# Designing a minibinder for a mycobacterial SRPBCC protein

The target was an SRPBCC family protein from Mycobacterium spongiae.

Target sequence: MASHPLAAYGRRMELHTEIAINAPASTAWEVLGTQFGEIADWTATIGSSTLEGQLGVGAVRSCQSNGFGPLPVGAVTEEITHFDSEAMELAYVATSGLPPFLREARNSWTIVPNGASRCVATSHARLVLAPWARPLGAIARLQVRRLLRQVGEELAFRVERGEPHPRVAARQQAPVPGRSGR

Starting minibinder, 69 residues: PSLEELKKEFEAFMEYINRSKENVRRQLERAKKAGDGNGEVIDLLIDILKFLDKLYDVAKFLVELIDKS

Structure prediction before any mutation:
């Protein structure tokens, strides 16, 4: 950080989450990386998802969010900025649908083998708040951490069991995403 | 950003909070229908609504402050 604003109290937040998975790293990468556009199949928060373009840098994932606690229903697009199947690394940036209190949202995932039958998935989130939203920083950090932990649990379940987490099944039987239609 | 631009951002945030409240109310209604085992979830959702109400009031106050300047 070469200059203002003050990152510790300001607009920039970085979060790191680790999820231990009792399955081979390649199995986790198949779900998280290879099937990047199918995130709705295994997360409760995303009701539908598609991938435009060839999997890899420049591909755009479109997601319809079901909401998460105070985070409302909404559409988000994300562009892949790094994709390396051999290293099992992936990064992406939100290109539309950011809440009005965020200026930037990026995330990356890395899967590291831990023996032949286990691995660790690490998420690194980077967020930039609007200047006026600085007082919301601690709360925003908590909500993003909770969301990332839930996503990590759902990933581990999906990878370990080969089927979606129960929260996903419950979502598929629940009301249609969005404001109306009910 | 100009004061007018900042006001528009606060108004967008107020609209965002209203959408957040709609989603939380829907979750709350679903939890109530699911039965007595959801007491802690219901209490949490109510607390979230109270927080969102306060946050909305702060944003509204800031808009009014800009209007007075």
């Amino acid at each position: 950080m070469a200059s203002h604003p003050l990152a510790a109290y300001g607009r920039r937040m970085e979060l790191h989450t680790e999820i231990a998975i009792n399955a081979p790293a390649s199995t986790a990468w198949e779900v998280l990386g290879t099937q990047f556009g199918e995130i709705a199949d295994w997360t409760a928060t995303i009701g539908s998802s598609t991938l435009e373009g060839q999997l890899g840098v420049g591909a755009v994932r479109s997601c319809q969010s079901n909401g998460f606690g105070p985070l409302p229903v909404g559409a988000v697009t994300e562009e892949i900025t790094h994709f390396d199947s051999e290293a099992m690394e992936l990064a992406y940036v939100a290109t539309s649908g950011l809440p009005p209190f965020l200026r930037e949202a990026r995330n990356s995932w890395t899967i590291v083998p831990n023996g032949a039958s286990r691995c660790v998935a690490t998420s690194h989130a980077r967020l930039v708040l609007a200047p006026w939203a600085r007082p919301l920083g601690a709360i925003a950090r908590l909500q993003v951490r909770r969301l990332l932990r839930q996503v990590g649990e759902e990933l581990a379940f999906r990878v370990e069991r080969g089927e979606p987490h129960p929260r996903v099944a419950a979502r598929q039987q629940a009301p249609v995403p969005g404001r109306s239609g009910r | 950003p100009s004061l007018e631009e900042l006001k528009k951002e606060f108004e967008a945030f107020m609209e965002y909070i209203n959408r957040s409240k709609e989603n939380v109310r829907r979750q709350l209604e679903r939890a109530k229908k699911a039965g007595d085992g959801n007491g802690e979830v219901i209490d949490l959702l109510i607390d979230i609504l109270k927080f969102l109400d306060k946050l909305y009031d702060v944003a509204k106050f800031l808009v009014e402050l800009i209007d007075k300047s």

Every structure and every effect on binding described here came from computation, not experiment.

Step 1. With Y16F and R19M, predicted affinity was lower than for the starting design, which remained the template, the best design so far. In the binder's first helix, Phe16 kept tyrosine's contacts with target Pro72, Pro99, Pro100 and Phe101. Met19 still lay against target Pro72 but lost arginine's hydrogen bond to the Val73 backbone. Binder Asn23 gained a hydrogen bond to target Gly69, while binder Ile48 left target Pro70. These mixed changes offered no clear cause.

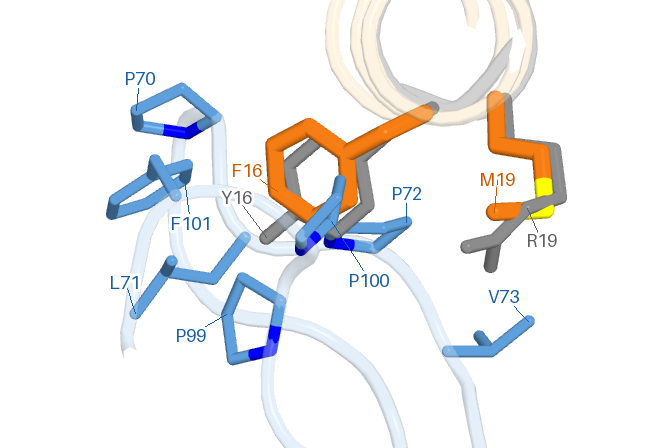
Y16F and R19M near target Pro72, Val73, Pro100 and Phe101, with old side chains gray, new ones orange and target residues blue. In every panel, a dashed line is a polar contact in that particular model; a bond that most other predictions lack is treated as absent in the text.

Step 2. The modelled affinity of the Y16F and I48W variant improved, making it the new template. In the second helix, Ile48 had reached only target Pro70, whereas Trp48 spanned Pro70, Ile139 and Gln143. Phe16 kept the same partners, and binder Asn23 gained hydrogen bonds to the target backbone at Gly69 and Leu71. The broad indole ring plausibly helped by bridging a target loop and helix, though it was not introduced alone.

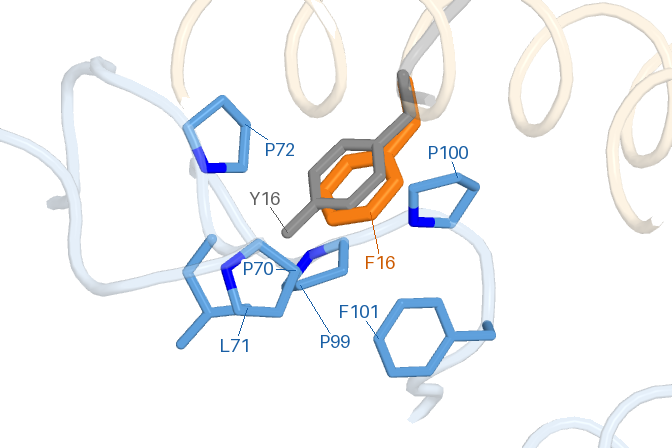
Y16F beside target Pro72, Pro99, Pro100 and Phe101.

Step 3. I17L with R19M was predicted to be a wash, and the template stayed. Neither isoleucine nor leucine at binder position 17 made lasting contact with the target. Met19 again kept target Pro72 and gave up the bond to Val73, suggesting that this hydrogen bond was dispensable.

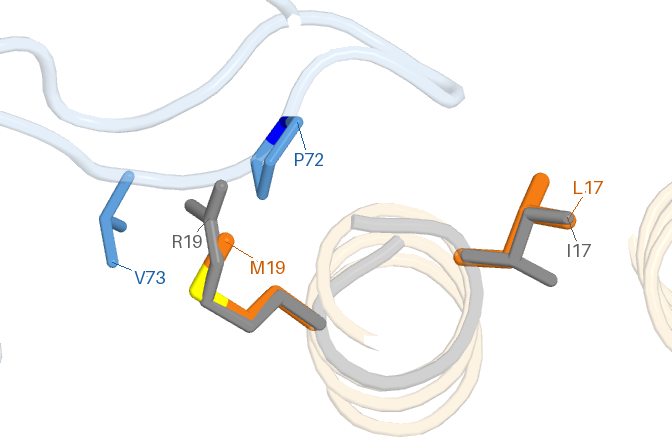
I17L and R19M, shown with target Pro72 and Val73.

Step 4. With E9V, A12E, V24Y and Q27R, the computed association deteriorated sharply, and no reliable bound arrangement emerged. Valine could not reproduce Glu9's salt bridge to target Arg103 or its hydrogen bond to Trp132. Glu12 put a charge where alanine had met target Pro100, while Tyr24 and Arg27 added bulk near target Gly69. Any of these might have contributed.

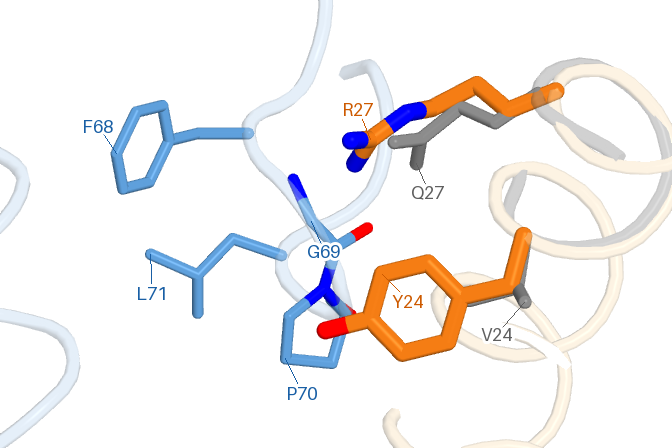
V24Y and Q27R laid onto the template's pose, near target Phe68, Gly69 and Pro70.

Step 5. Once N23E and V24P were made, the binder was predicted to grip far more loosely than the template, and its placement became uncertain. Asn23 had bonded to the target backbone at Gly69 and Leu71, and glutamate lacks its amide hydrogen donor. Proline at position 24 may also have disrupted the binder's first helix.

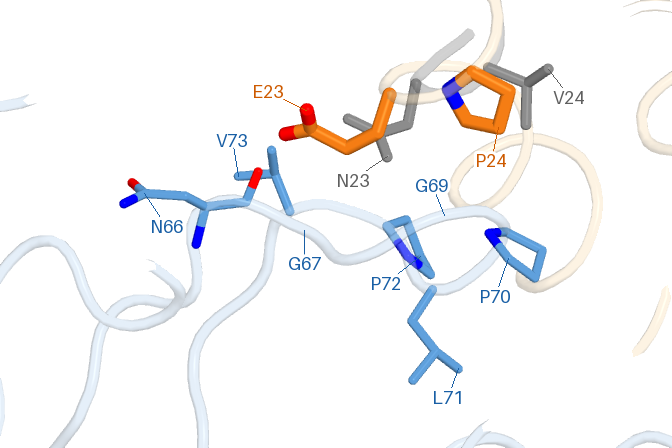
N23E and V24P laid onto the template's pose, beside target Gly69, Pro70 and Leu71.

Step 6. For R19M with F51L, binding was expected to stay level, so the template was unchanged. Met19 preserved the contact with target Pro72 without the bond to Val73. Phe51 had rested against target Ile139, which the smaller leucine only grazed. Apparently the binder did not need an aromatic ring there.

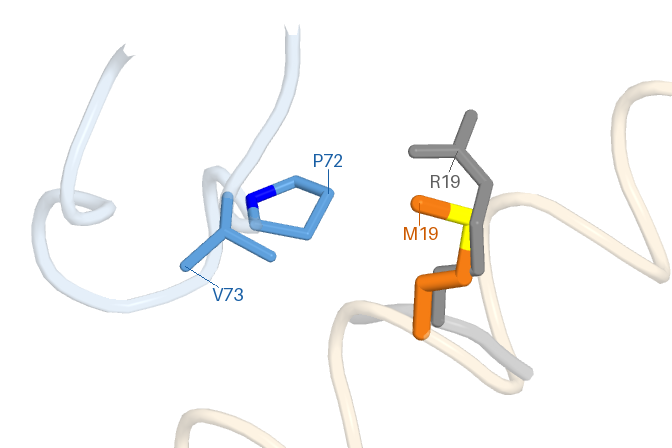
R19M beside target Pro72 and Val73.

Step 7. Q27R, W48Y, F51L and L55W gave much lower predicted affinity than the template. Arg27 kept the bond to target Gly69 but sat near target Arg171, a possible source of repulsion. Tyr48 hydrogen-bonded to target Gln143 yet lost Ile139, which binder Leu51 still touched. Trp55 added target Pro135 to the Leu136 contact, while binder Asn23 lost its hold on target Gly69 and Pro72. The new contacts apparently could not offset the disruption.

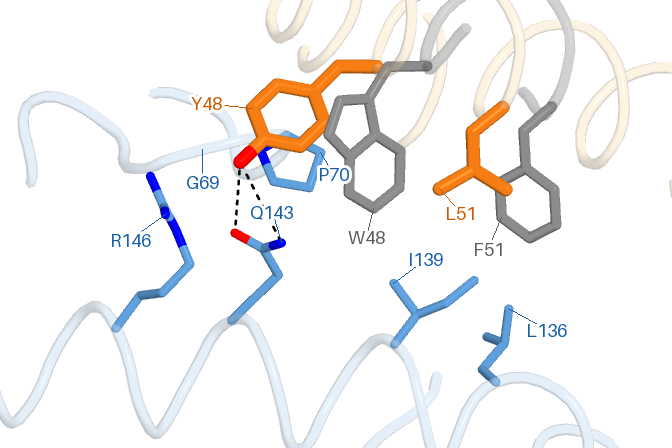
W48Y and F51L among target Pro70, Leu136, Ile139 and Gln143.

Step 8. In silico, the P1M and W48T variant's affinity declined relative to the template. Met1 merely brushed target Arg103. Thr48 scarcely reached target Pro70 and lost Ile139 and Gln143, and binder Asn23 lost its bond to target Leu71. This fitted the idea that position 48 needed a large side chain to bridge the target's loop and helix.

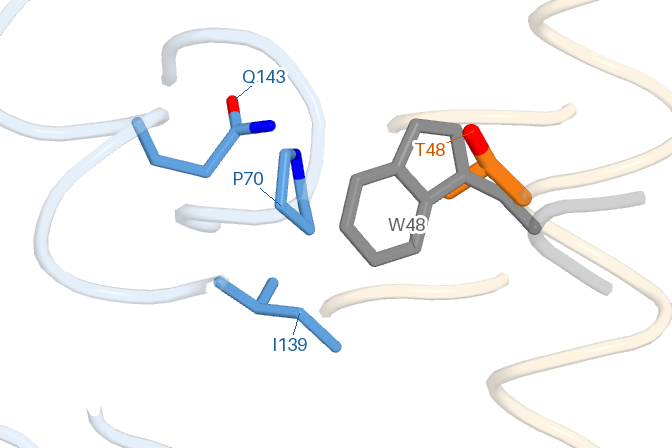
W48T with target Pro70, Ile139 and Gln143.

Step 9. F13Y, S20Y, N23E and R26I brought a severe predicted impairment, with no dependable model of the complex. Tyr13 added a hydroxyl where phenylalanine had nestled among target Pro100, Phe101, Trp132 and Leu136. The replacements at 20 and 23 removed compact partners for the target's backbone, whereas Arg26 had only skimmed target Val73. Lost hydrogen bonds and crowding were both plausible causes.

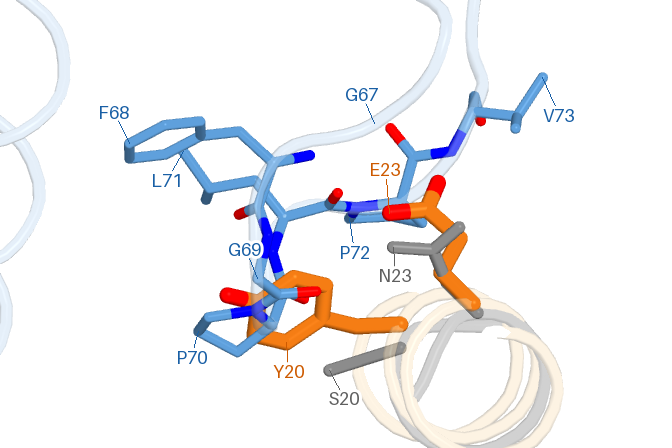
S20Y and N23E laid onto the template's pose, along target Gly69, Pro70, Leu71 and Pro72.

Step 10. With F13A, R19G, S20G and Q27M, the modelled association weakened. Ala13 kept target Pro100 and Trp132 but lost Phe101 and Leu136. The glycines gave up bonds to target Val73 and Pro70 and may have loosened the helix, while Met27 traded a hydrogen bond for packing against target Phe68 and Gly69. The binder shifted, pulling its Leu6 and Glu9 off target Trp132 and pairing its Asp47 with target Arg146.

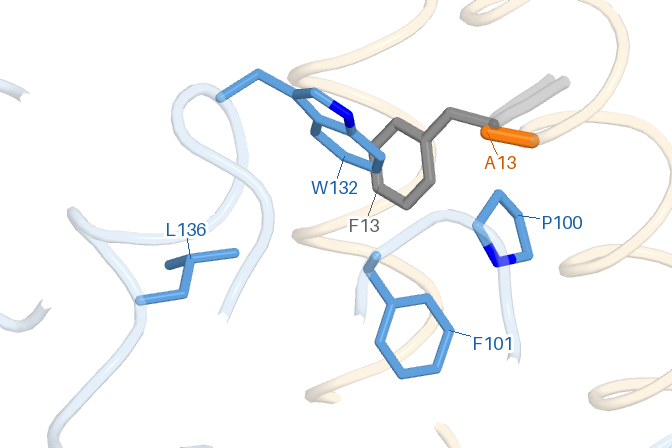
F13A among target Pro100, Phe101, Trp132 and Leu136.

Step 11. After E9A, F16W, R19N and S20M, the predicted grip was far looser than the template's. Ala9 lost the polar links to target Arg103 and Trp132, Trp16 lost target Pro72, Asn19 made no stable contact, and Met20 lacked serine's bond to target Pro70. The binder moved, and its Trp48 left target Ile139. A salt bridge from binder Asp47 to target Arg146 appeared again, apparently without compensating.

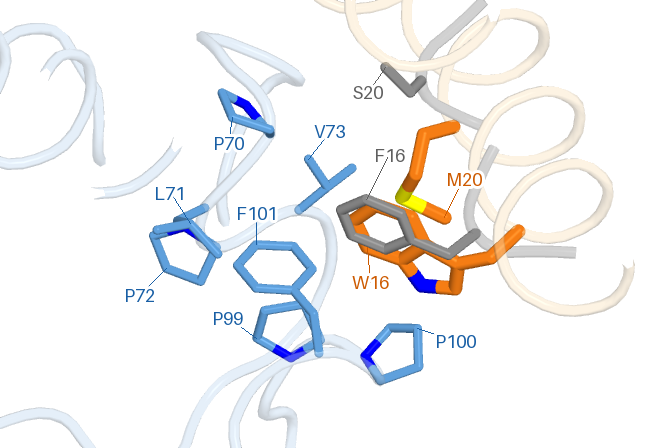
F16W and S20M near target Pro72, Val73, Pro100 and Phe101.

Step 12. With L6F, E9N, F13L and F16N, binding was expected to fall steeply, and the binder could not be placed reliably. Binder Leu6, Glu9 and Phe13 had all touched target Trp132, while both phenylalanines had covered target Pro100 and Phe101. Removing two aromatic rings and a charge probably undid much of that fit.

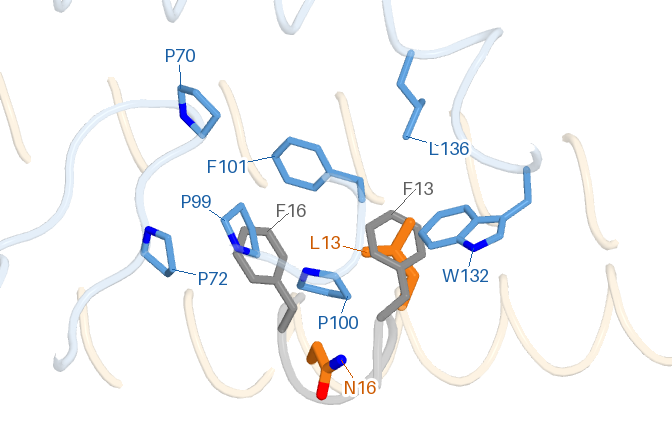
F13L and F16N laid onto the template's pose, with target Pro100, Phe101 and Trp132.

Step 13. For F10L with N23D, computed affinity was far below the template's, leaving no trustworthy bound structure. Leucine removed a ring that had leaned on target Trp132. Aspartate has nearly asparagine's shape but, when charged, cannot donate hydrogen bonds, so it may have suited the target backbone at Gly69 and Leu71 poorly. The two effects could not be separated.

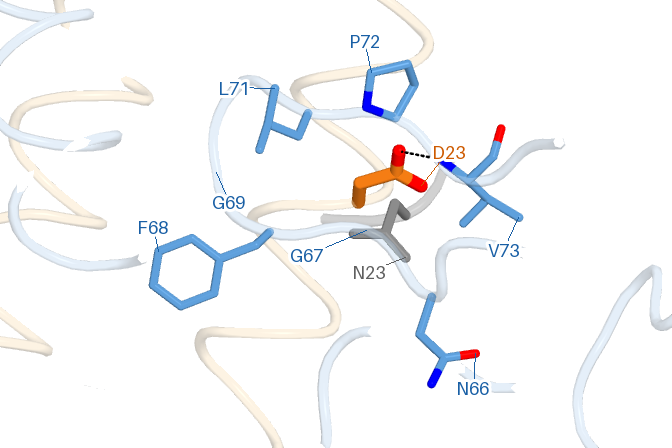
N23D laid onto the template's pose, near target Gly69, Leu71 and Pro72.

Step 14. The E9R and S20M variant's modelled affinity declined greatly. Arg9 still touched target Trp132 but lost the hydrogen bond to it and the salt bridge to Arg103. Met20 lay against target Pro70 and Pro72 without serine's backbone bond. The binder shifted, separating its Trp48 and Leu55 from target Ile139 and Leu136. The lost polar links may have helped hold it in register.

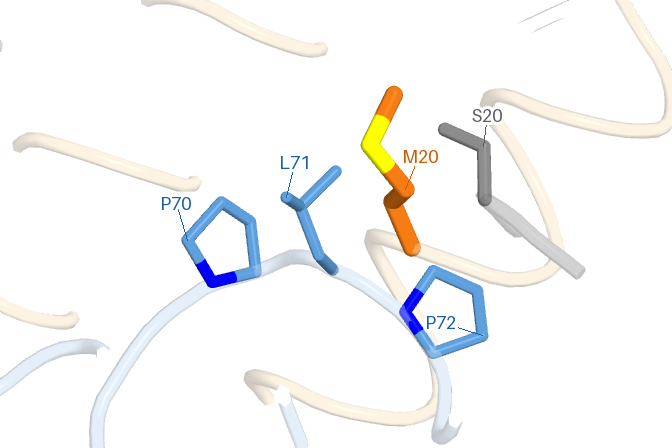
S20M beside target Pro70, Leu71 and Pro72.

Step 15. F10W with F16H was a major predicted setback, and the binding geometry was unresolved. Tryptophan at position 10 may have crowded target Trp132. Histidine, smaller and more polar than Phe16, probably made a poorer partner for the target's nonpolar cluster of prolines and Phe101.

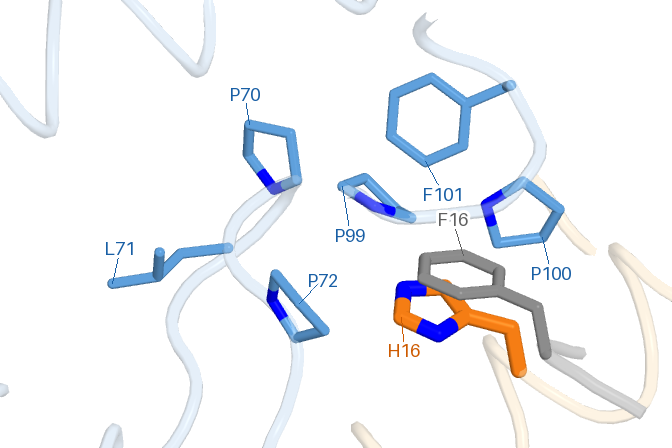
F16H laid onto the template's pose, among target Pro72, Pro99, Pro100 and Phe101.

Step 16. With E9D and F16E, the computed association worsened drastically, again without a credible pose. Aspartate kept Glu9's charge but shortened its reach toward target Arg103 and Trp132. Glu16 put a carboxylate where a ring had covered nonpolar target residues, and burying that charge would probably have been costly.

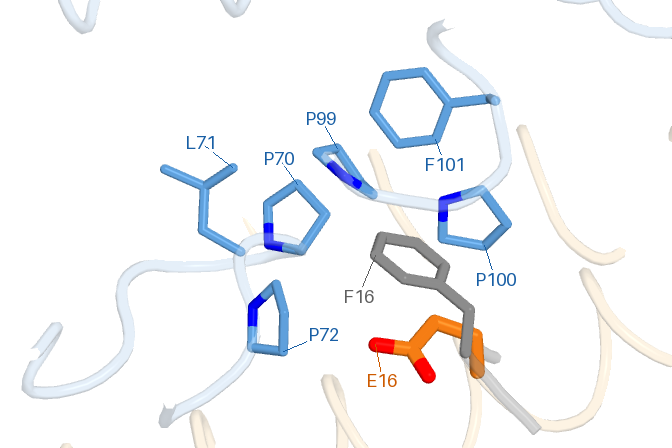
F16E laid onto the template's pose, facing target Pro72, Pro99, Pro100 and Phe101.

Step 17. Once P1Q, R19M, L45Y and F51L were made, the binder was predicted to grip more tightly, and it became the template. The contacts did not explain why. Positions 1 and 45 had no persistent target contact before or after, Leu51 only grazed target Ile139, and binder Met19 and Gln27 lacked the earlier bonds to target Val73 and Gly69. Since R19M with F51L had been neutral, P1Q, L45Y or both presumably contributed indirectly.

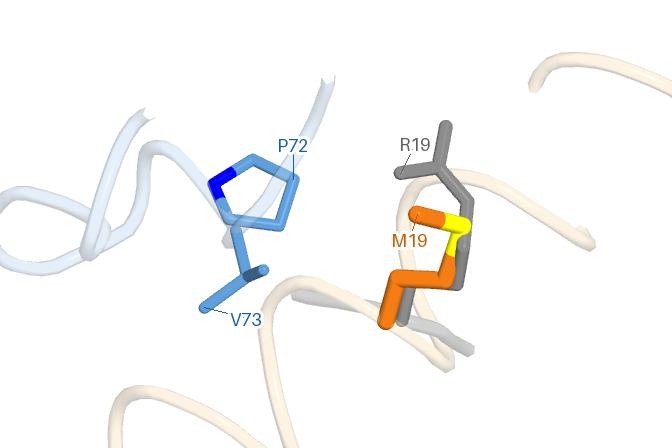
R19M next to target Pro72 and Val73.

Step 18. With S2T and I17L, binding was expected to stay level with the new template, and neither replacement was kept. Neither binder position engaged the target consistently before or after, which probably explained why these conservative changes mattered so little.

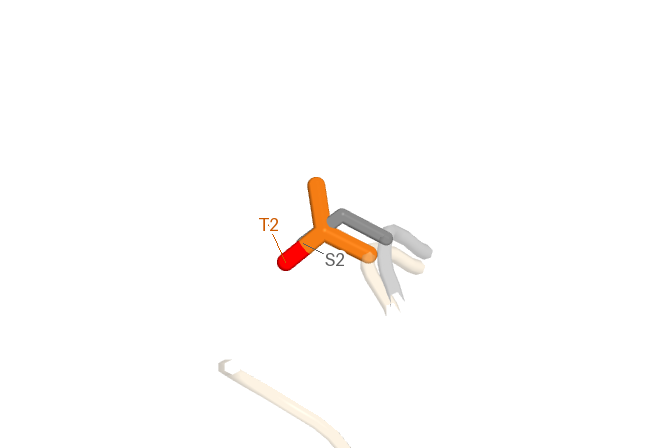
S2T, with no target residue close enough to be drawn.

The best design came from step 17 and carried P1Q, Y16F, R19M, L45Y, I48W and F51L. It was predicted to bind far better than the starting design, through a confidently modelled interface.

Final sequence: QSLEELKKEFEAFMEFINMSKENVRRQLERAKKAGDGNGEVIDLYIDWLKLLDKLYDVAKFLVELIDKS

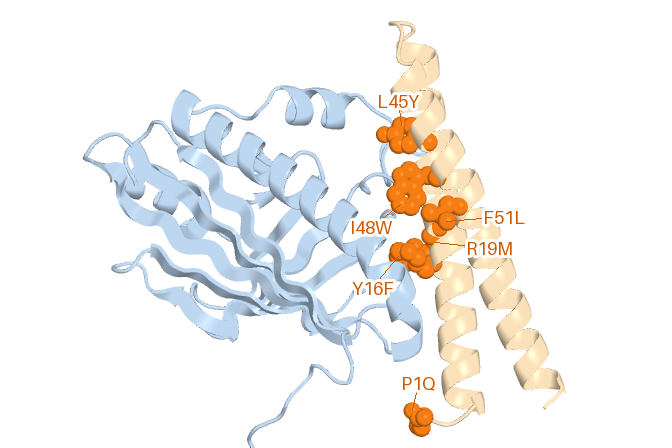
The final complex, with the target pale blue, the binder pale orange and side chains that differ from the start as orange spheres.

The predictions favored a binder whose first helix presented a nonpolar face: Leu6 and Phe10 against target Trp132, Ala12 against Pro100, and phenylalanines at 13 and 16 over the target patch around Pro100 and Phe101. They also favored specific polar partners, with binder Glu9 reaching target Arg103 and Trp132, and the compact, neutral Ser20 and Asn23 bonding to the target backbone from Gly69 to Leu71. On the second helix, they preferred a large aromatic Trp48 spanning target Pro70, Ile139 and Gln143, with Leu55 against target Leu136.

Binder positions 19 and 51 were more forgiving, accepting methionine and leucine respectively. Because replacements came in groups, the warnings about single positions were inferences. Still, the predictions argued against replacing Glu9, shrinking positions 13 or 48, making 16 strongly polar, enlarging 20, or placing an acid at 23, a proline at 24 or an arginine at 27.